The starting design is an antibody Fv set against a pyridoxamine 5'-phosphate oxidase N-terminal domain-containing protein from Bacteroidota.

Target: MDNKFLFDYIHQHRIAVLSTVNKENKPQSALIGIAISNKLEIIFDTVKYTRKYANLNLHAEVSLVIGWNDETTVQYEGKVRELGTSKEDDEYRQIYYEVYPDGRNRAANWPGLVHFVIEPTWIRYSNFNEPVKIDEVNF

Starting design: VH: EVQLVESGGGLVQPGGSLRLSCSASGFTVGDDSNHWVRQVPGKGLVWISFTADDGDDPAYADSVRGRFIISRDNAKNTLYLEMNNLRGEDTAVYYCARFYGDYQDWGQGTLVTVSS VL: DIQLTQSPDSLAVSLGERATINCKSSQSLLYFGDEMSDLNWYQQRPGQPPRLLIHWAKNRASGVPDRFSGSGFGTDFTLTITSLQAEDVAIYYCQQVLSVTQTFGQGTKLEIK

A model of the two together, with the target as the first chain:
């Protein structure tokens, strides 16, 4: 399994379940719309007034589930940071907008809209069709 | 101090054209979301158009799509609204506005009157 | 387009009393799993441009007194003003920005009784 396979799988799914940890160390999950870079970084948007935003400011480590059809799935772990105004961060936002063009409207008009990038630390692809295949990448 | 000042309003005949300007100070128009909103005197607010920091994908209300063009000149720190094929229902005070995070700044408005 | 309907069209309230303004959306204003409704409230005093009061249905904008509060979820929203003051005489508008084509409610005029 190579990085292009993971990229194609994740890119195709566009939606993930994001798990975060609150101030009481309890897990909370939410759907997010995602885009992925060639380095397998994940970009998503959210609003400062959500539970996930508060959790991410306390605990930058996250877990995602991506894909659940055809007996296949990806589990993805990583660390987040909030995008700022740098040119590099603008490039991450461009990757996101290619997948979600309406994201430009949100960024322009929604109070408190922010973007995050997730740097992967561990990814597992599982295919439970016979023969079963489970592949992992460590970063 | 942030300020937005609209200009270019006036009396125009139906079918005519007019270009509104919004001069900005205290911030850079190219860094923010900029909007035009109009209000018929004594009536409610109607959103018209916006452009974002990269300017490549402006949006318009259906009532003005194809007739109005939003643009900006970053060197002059000015937002524009080019209004073509004007109709009586376009008579209103036109506001420019800046949306910046949780903050908004609005100009004082310029009156456009379309009358035959 | 998403239509916003305010009620009442006008109301008169005594100084120090409570004013309540409602806004109903033709569609849900929830964004994608965030539990947040994309609904803003504005105040427009006579002869002035609009002023943002509330965003995301219930979050006061910077510098807005805490006598202003917003509530609601999905399609039904309320702006509440407690301890009404003379400077609160204005027209109040709700706005949605969920859609690219943003819309305002028709406005509610608040007067002193």
């Amino acid at each position: 399994m190579d990085n292009k396979f993971l990229f194609d799988y994740i890119h195709q799914h566009r939606i993930a379940v994001l798990s975060t940890v609150n101030k009481e160390n309890k897990p909370q999950s939410a759907l997010i719309g995602i885009a992925i870079s060639n380095k397998l970084e994940i970009i998503f948007d959210t609003v400062k007034y959500t539970r996930k935003y508060a959790n991410l400011n306390l605990h930058a480590e996250v877990s995602l589930v991506i894909g659940w059809n055809d007996e296949t799935t990806v589990q993805y772990e990583g660390k987040v940071r909030e995008l700022g105004t740098s040119k590099e961060d603008d490039e991450y936002r461009q990757i996101y907008y290619e997948v979600y063009p309406d994201g430009r409207n949100r960024a322009a008009n929604w109070p408190g809209l922010v973007h995050f990038v997730i740097e992967p630390t561990w990814i597992r692809y599982s295919n439970f069709n016979e023969p079963v295949k489970i592949d992992e990448v460590n970063f | 101090e942030v300020q937005l000042v609209e200009s270019g309003g006036g009396l125009v005949q139906p079918g005519g054209s007019l270009r509104l300007s919004c001069s900005a100070s205290g911030f850079t128009v190219g860094d923010d979301s900029n909007h035009w909103v109009r209000q018929v005197p004594g009536k409610g607010l109607v959103w018209i158009s916006f452009t974002a920091d990269d300017g490549d994908d402006p949006a318009y209300a259906d009532s003005v799509r194809g007739r109005f063009i939003i643009s900006r000149d970053n060197a002059k720190n000015t937002l524009y609204l080019e209004m073509n094929n004007l109709r009586g229902e376009d008579t209103a005070v036109y506001y420019c506005a800046r949306f910046y995070g949780d903050y908004q700044d609005w100009g004082q408005g310029t009156l456009v009157t379309v009358s035959s | 387009d998403i239509q916003l309907t305010q009620s009442p069209d006008s109301l008169a309230v005594s100084l120090g009393e409570r004013a309540t303004i409602n806004c109903k959306s033709s569609q849900s204003l929830l964004y994608f799993g965030d539990e947040m409704s994309d609904l803003n409230w504005y105040q427009q005093r006579p002869g002035q441009p609009p002023r943002l009061l509330i965003h995301w249905a219930k979050n006061r904008a910077s510098g807005v007194p805490d006598r202003f509060s917003g509530s609601g979820f999905g399609t039904d929203f309320t702006l509440t003003i407690t301890s009404l003051q003379a400077e609160d005489v204005a027209i109040y508008y709700c706005q949605q920005v969920l859609s690219v084509t943003q819309t305002f409610g028709q406005g509610t005029k608040l007067e002193i009784k």

All structures and effects here are computed predictions, so real binding may differ. Numbering is sequential along each chain; binder residues carry VH or VL, and unlabelled residues are the target's.

VL Tyr31, Asp38, Trp56, Val97 and Leu98 gather around the target's loop residue Trp110. Next door, Asn109 hydrogen bonds with VH Ser33, VH His35 and VL Gln102. VL Met36, His55 and Trp56 lie against Tyr49 on another loop, while salt bridges join VH Asp54 to Arg104 and VL Asp34 to Lys52. This design is the first template, the running best from which each mutant is made and against which it is judged.

Q: VL Val100, in CDR-L3, rests against the helical residue Asn105. What does V100R do?

A: It is expected to reduce affinity sharply. No reliable pose emerges, but a long, charged arginine may fit poorly beside a helix already carrying Arg104 and Arg106.

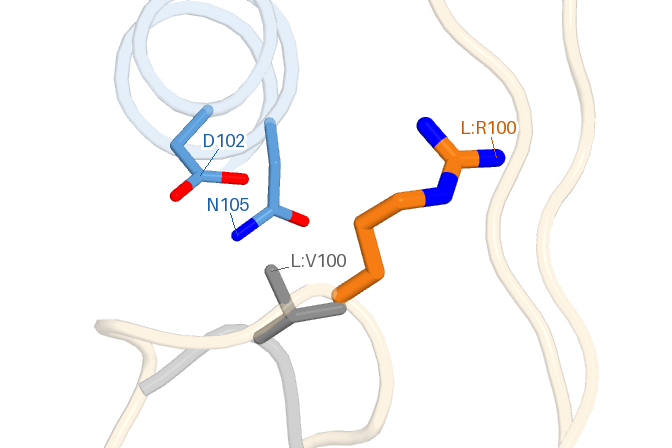
VL V100R near the target's Asp102 and Asn105, with the old side chain gray, the new one orange and target residues blue. Dashes in these pictures mark polar contacts in a single prediction; the text follows the consensus of the predictions, so the two can differ.

Q: VL Gly33 grazes Ala30, and VL Ser99 grazes Asn105. How does VL G33K+S99R fare?

A: This mutant is expected to be a much weaker binder, and its placement is uncertain. Added positive charge near Lys52 and Arg106 could be responsible, though neither mutation can be singled out.

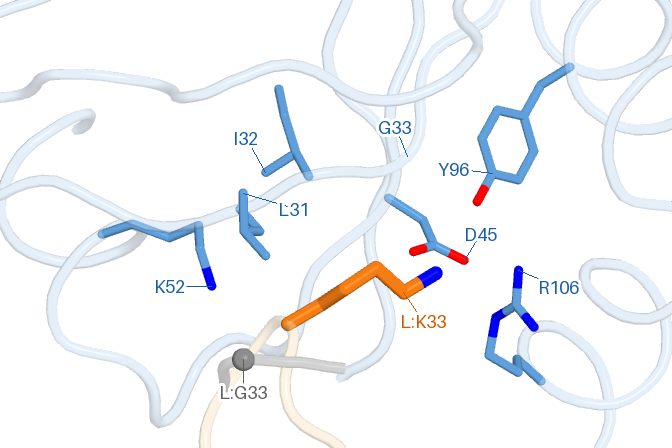
VL G33K overlaid on the earlier pose, with target residues including Leu31, Lys52 and Arg106.

Q: What about VH F99L + VL S99V, where the phenylalanine brushes Ala108 and Asn109 and the serine brushes Asn105?

A: The pair is expected to reduce affinity. There is no dependable pose to explain why, although the aromatic ring might help support CDR-H3.

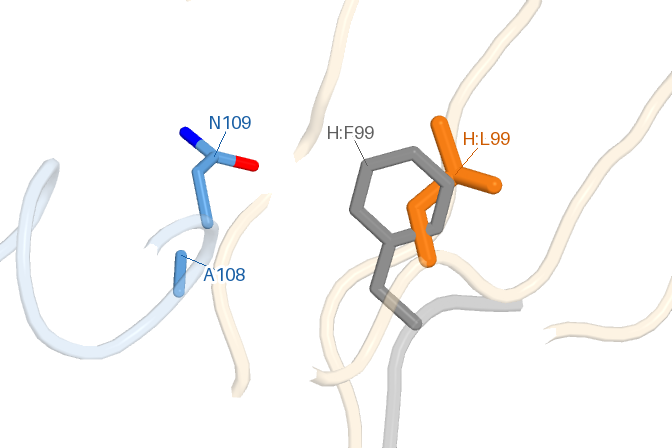
VH F99L overlaid on the earlier pose, beside Ala108 and Asn109.

Q: VH Phe50 lies across Asn105, Ala108 and Asn109, while VH Gly101 just reaches Pro111. What follows from VH F50L+G101P?

A: A far weaker binder is expected, with no clear binding arrangement. Leucine may cover the helix less well, or proline may constrain CDR-H3 in an awkward shape.

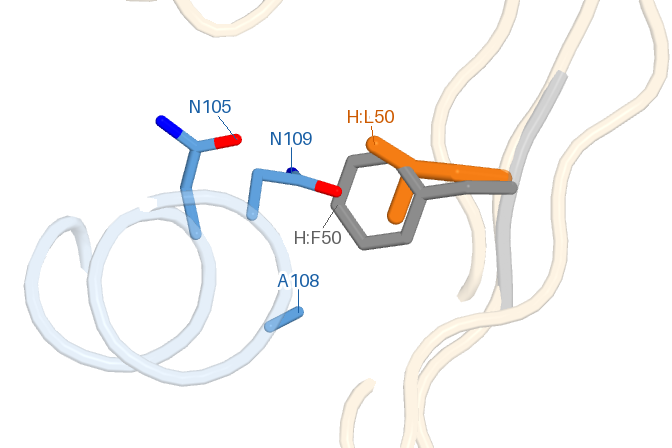
VH F50L overlaid on the earlier pose, with Asn105, Ala108 and Asn109.

Q: VH Ser33 hydrogen bonds to Asn109 and the backbone of Ala108, on the stretch that VH Phe50 covers. What happens with VH S33R+F50M?

A: Together they are expected to reduce affinity greatly, and the complex cannot be modelled with confidence. Arginine may be too large so close to the helix, and methionine lacks the ring's flat face.

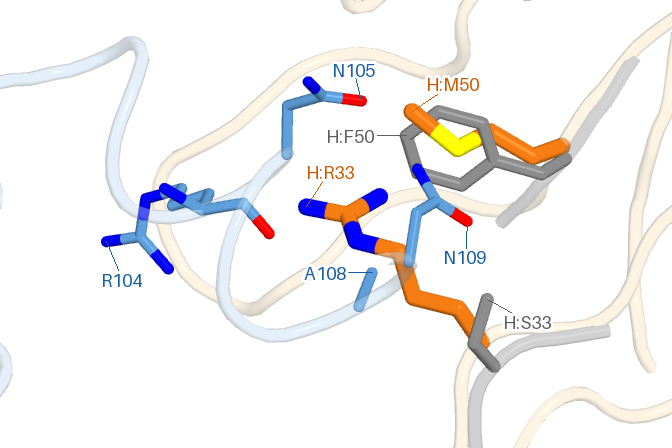
VH S33R+F50M overlaid on the earlier pose, with Arg104, Asn105, Ala108 and Asn109.

Q: VL Asn40 makes no consistent contact with the target. Does N40D matter?

A: Yes, the mutant is expected to be a much weaker binder. Its pose is unresolved, so contacts offer no explanation. One possibility is that a new charge disturbs the Fv's own packing.

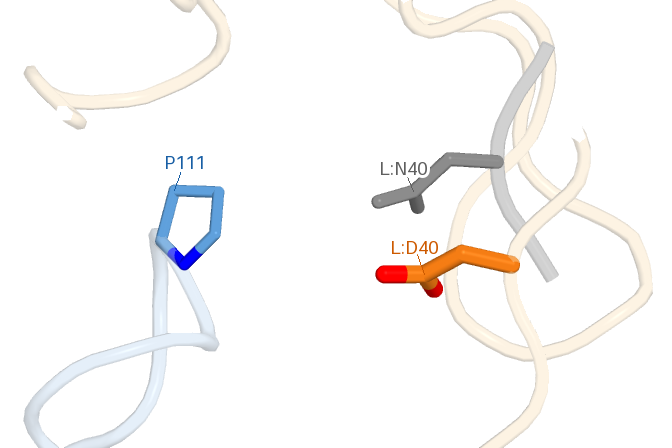
VL N40D with the target's Pro111.

Q: VH Gly101 skims Pro111, and VL Val97 sits against Asn109 and Trp110, hydrogen bonding to the latter through its backbone. What does VH G101S + VL V97I bring?

A: It is expected to enhance affinity, and both mutations enter the template. The new residues keep the same contacts. Isoleucine's extra carbon may fill space beside Trp110, or serine may steady CDR-H3, but their contributions are not separated.

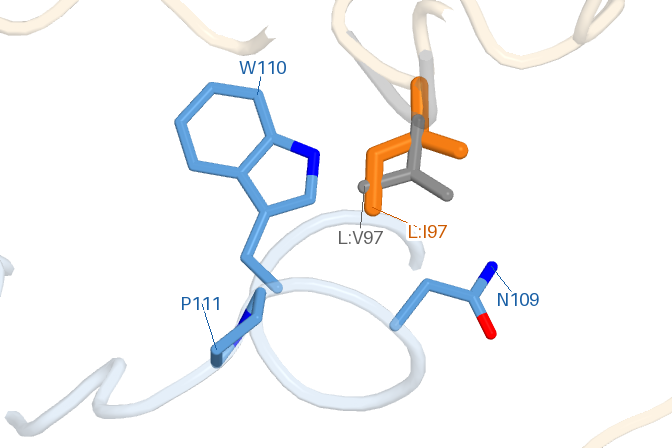
VL V97I with Asn109, Trp110 and Pro111.

Q: In this template, VL Phe32 covers the strand residues Ile15, Leu31 and Ile32, and the backbone of VL Gly33 hydrogen bonds to Lys52. How does VL F32G+G33T compare?

A: It is expected to be a weaker binder. The new glycine has no lasting target contact, and the threonine only brushes Ala30 and Leu31. Uncovering the hydrophobic patch is a plausible cause.

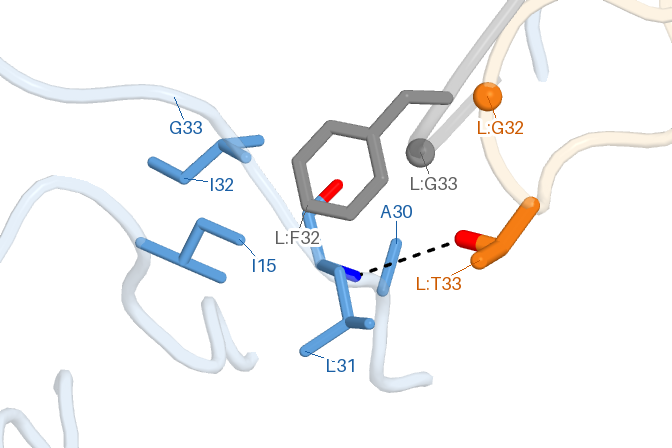
VL F32G+G33T with target residues including Ile15, Leu31 and Ile32.

Q: VL Asp38 touches and hydrogen bonds to Trp110, while VL Gly33 has its backbone bond to Lys52. What comes of VL G33T+D38V?

A: A stronger binder is expected, and it becomes the template. VL Thr33 keeps the Lys52 bond and adds packing against Leu31 and Ile32. VL Val38 gives up the hydrogen bond but stays against Trp110. Both add nonpolar surface, which probably suits these hydrophobic partners.

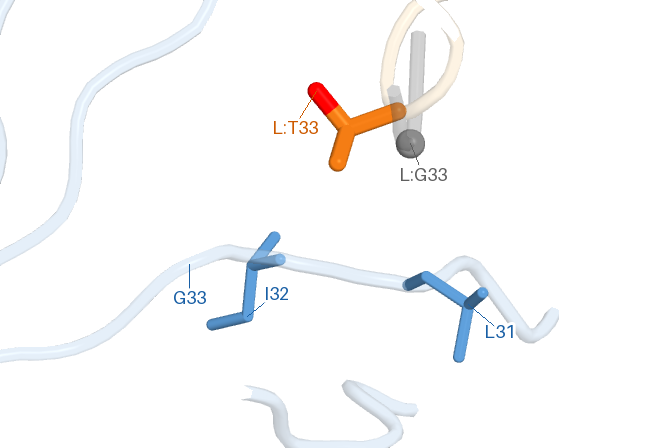
VL G33T with the target's Leu31, Ile32 and Gly33.

Q: What if VL T33G alone restores glycine where the threonine meets Leu31, Ile32 and Lys52?

A: The reversal is expected to reduce affinity. Glycine retains none of those contacts, and neighbouring VL Asp34 loses hydrogen bonds to Thr46 and the Val47 backbone. This isolates a contribution from the threonine, which stays, and suggests that it both packs and positions CDR-L1.

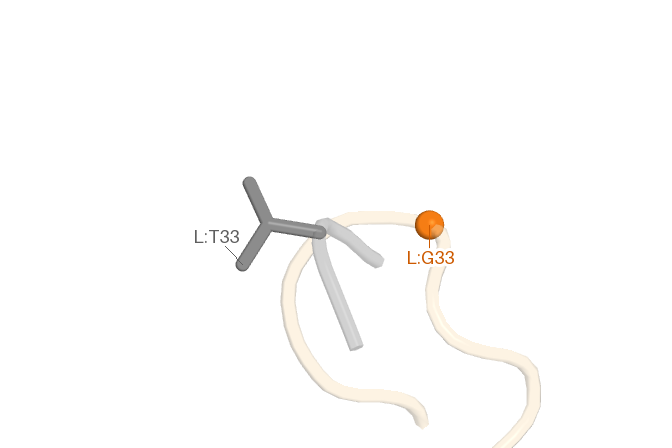
VL T33G, with the old binder overlaid on the new pose and no target residue near enough to draw.

Q: VL Leu98 leans on Trp110, and its backbone hydrogen bonds to Asn105. What is the effect of L98F?

A: This mutation is expected to enhance affinity and is carried forward. Phenylalanine keeps the same partners, so the gain may come from a snugger fit between its ring and the tryptophan.

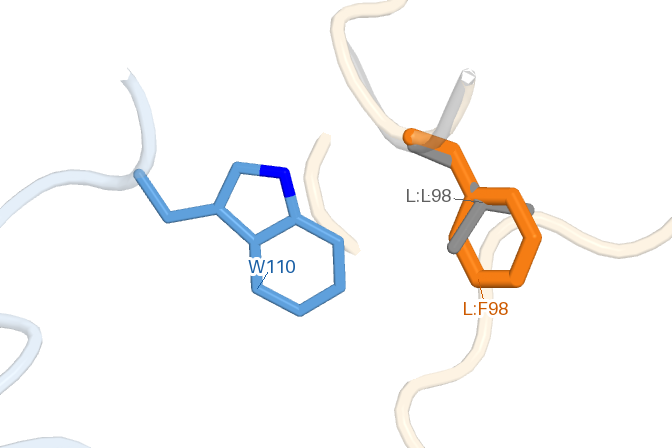
VL L98F beside Trp110.

Q: VL Tyr31 hydrogen bonds to Asp45 and Arg106 and lies against Arg106 and Trp110, while VL Phe98 contacts Asn105 and Trp110. Where does VL Y31I+F98W lead?

A: The mutant is expected to be a weaker binder. Isoleucine still meets Trp110 but cannot replace the tyrosine's hydrogen bonds. The new tryptophan only grazes Asn105 and Trp110, perhaps because it is too bulky to settle in. Either loss could matter.

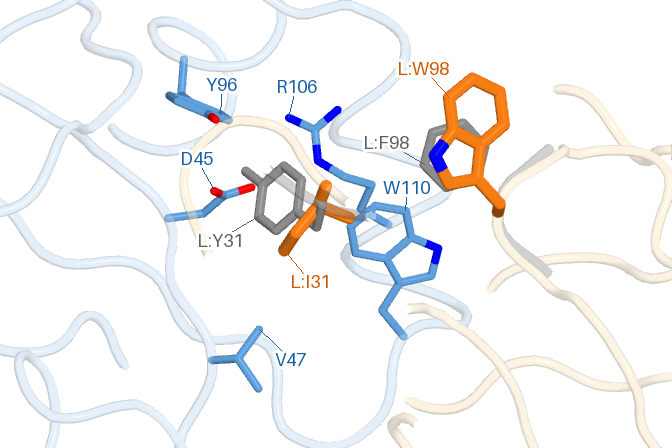
VL Y31I+F98W with target residues including Asp45, Arg106 and Trp110.

Q: VL Ser99 has only a glancing contact with Asn105. What does S99K change?

A: Predicted affinity is about the same, and the template keeps serine. Lysine also just brushes Asn105, suggesting that a positive charge here need not be costly in itself.

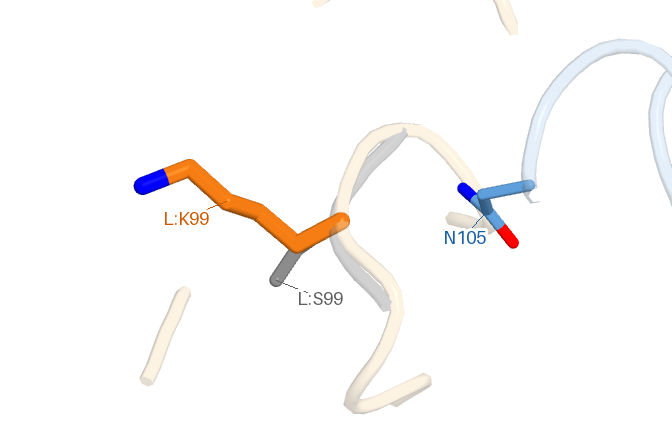
VL S99K near Asn105.

Q: VH Ser33 hydrogen bonds to Ala108 and Asn109, whereas VL Lys58 has no regular target partner. How does VH S33A + VL K58F turn out?

A: It is expected to bind about as well as the template and is not adopted. Alanine loses the hydrogen bonds but still nestles against Ala108, and phenylalanine finds no stable contact. Small size may matter more than the hydroxyl at VH position 33, unless the mutations offset each other.

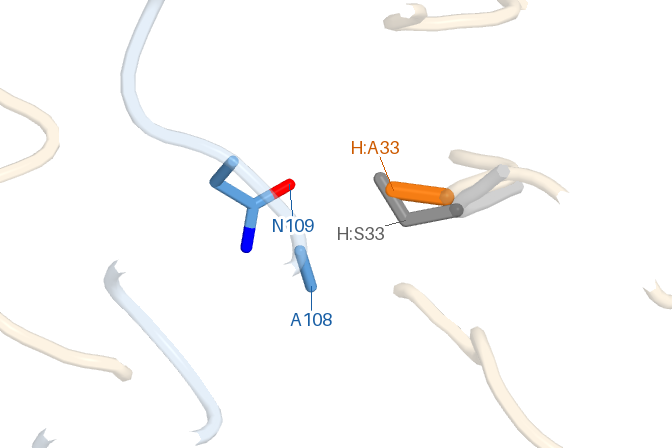
VH S33A with Ala108 and Asn109.

Q: VH His35 hydrogen bonds to Asn109, and VL Val38 sits against Trp110. What about VH H35L + VL V38F?

A: This combination is expected to reduce affinity substantially. Leucine loses touch with the target, while phenylalanine remains on Trp110. The bond from VH Ser33 to Asn109 also goes, as does a salt bridge from VH Asp56 to Arg104. Asn109 may miss its polar partners, or the larger ring may shift the Fv.

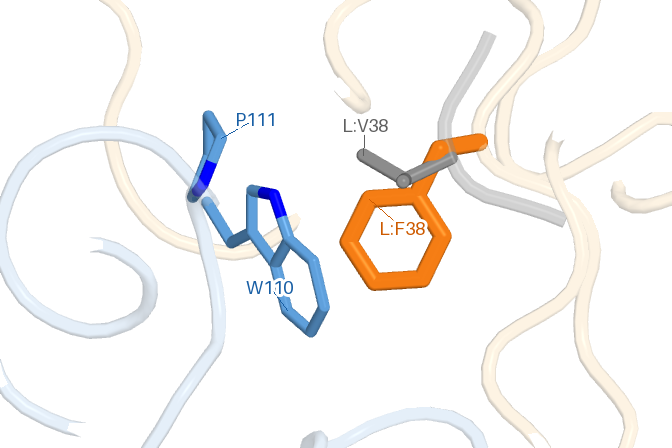
VL V38F with Trp110 and Pro111.

Q: VL His55, in the framework, contacts Tyr49 and Pro111. VL Ile97 presses against Trp110 and bonds through its backbone to Asn105 and Trp110. What does VL H55A+I97A do?

A: A much weaker binder is expected. VL Ala55 keeps the same neighbours. VL Ala97 retains the Trp110 hydrogen bond but loses the one to Asn105, and packs against Asn109 instead of Trp110. Asn109 also loses its bonds to VH Ser33 and His35. The smaller side chains may leave gaps that let the interface slip.

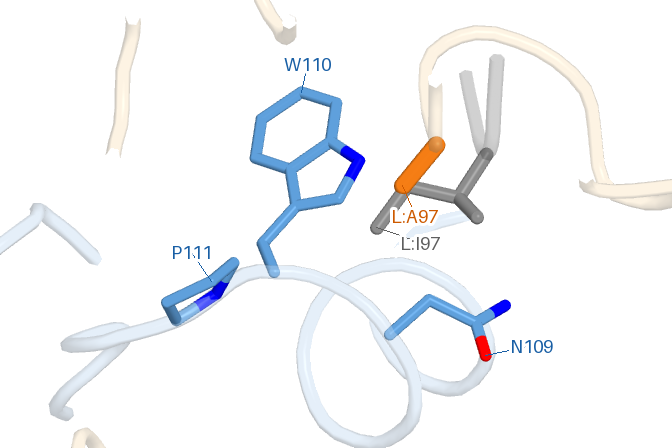
VL I97A with Asn109, Trp110 and Pro111.

The best design overall carries VH G101S and VL G33T+D38V+V97I+L98F. It is expected to be a much stronger binder than the starting design, and its interface is predicted with confidence.

Final design: VH: EVQLVESGGGLVQPGGSLRLSCSASGFTVGDDSNHWVRQVPGKGLVWISFTADDGDDPAYADSVRGRFIISRDNAKNTLYLEMNNLRGEDTAVYYCARFYSDYQDWGQGTLVTVSS VL: DIQLTQSPDSLAVSLGERATINCKSSQSLLYFTDEMSVLNWYQQRPGQPPRLLIHWAKNRASGVPDRFSGSGFGTDFTLTITSLQAEDVAIYYCQQIFSVTQTFGQGTKLEIK

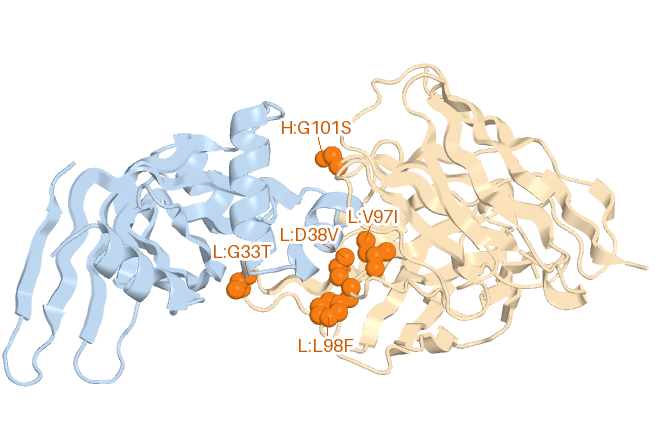
The whole final complex, with the target pale blue, the binder pale orange and side chains that differ from the start as orange spheres.

The predictions favor a close, largely hydrophobic cradle for Trp110, built from VL Tyr31, Val38, Trp56, Ile97 and Phe98. Of these, only phenylalanine at VL position 98 is isolated as a gain. The strand patch around Leu31 appears to want VL Phe32 together with Thr33, which is favored over glycine in a direct comparison. VL Met36, His55 and Trp56 cover Tyr49.

Polar partners complete the modelled site: VH His35 and a small residue at VH position 33 beside Asn109, VL Tyr31 for Asp45 and Arg106, and aspartates at VH positions 54, 56 and 102 and VL position 34 facing the target's arginine and lysines.

The predictions argue against arginine at VL position 100 and aspartate at VL position 40. With less certainty, since those mutations come in pairs, they also discourage stripping aromatic rings or polar partners from the interface, placing long basic side chains at position 33 of either chain, and overfilling or hollowing out the cradle around Trp110.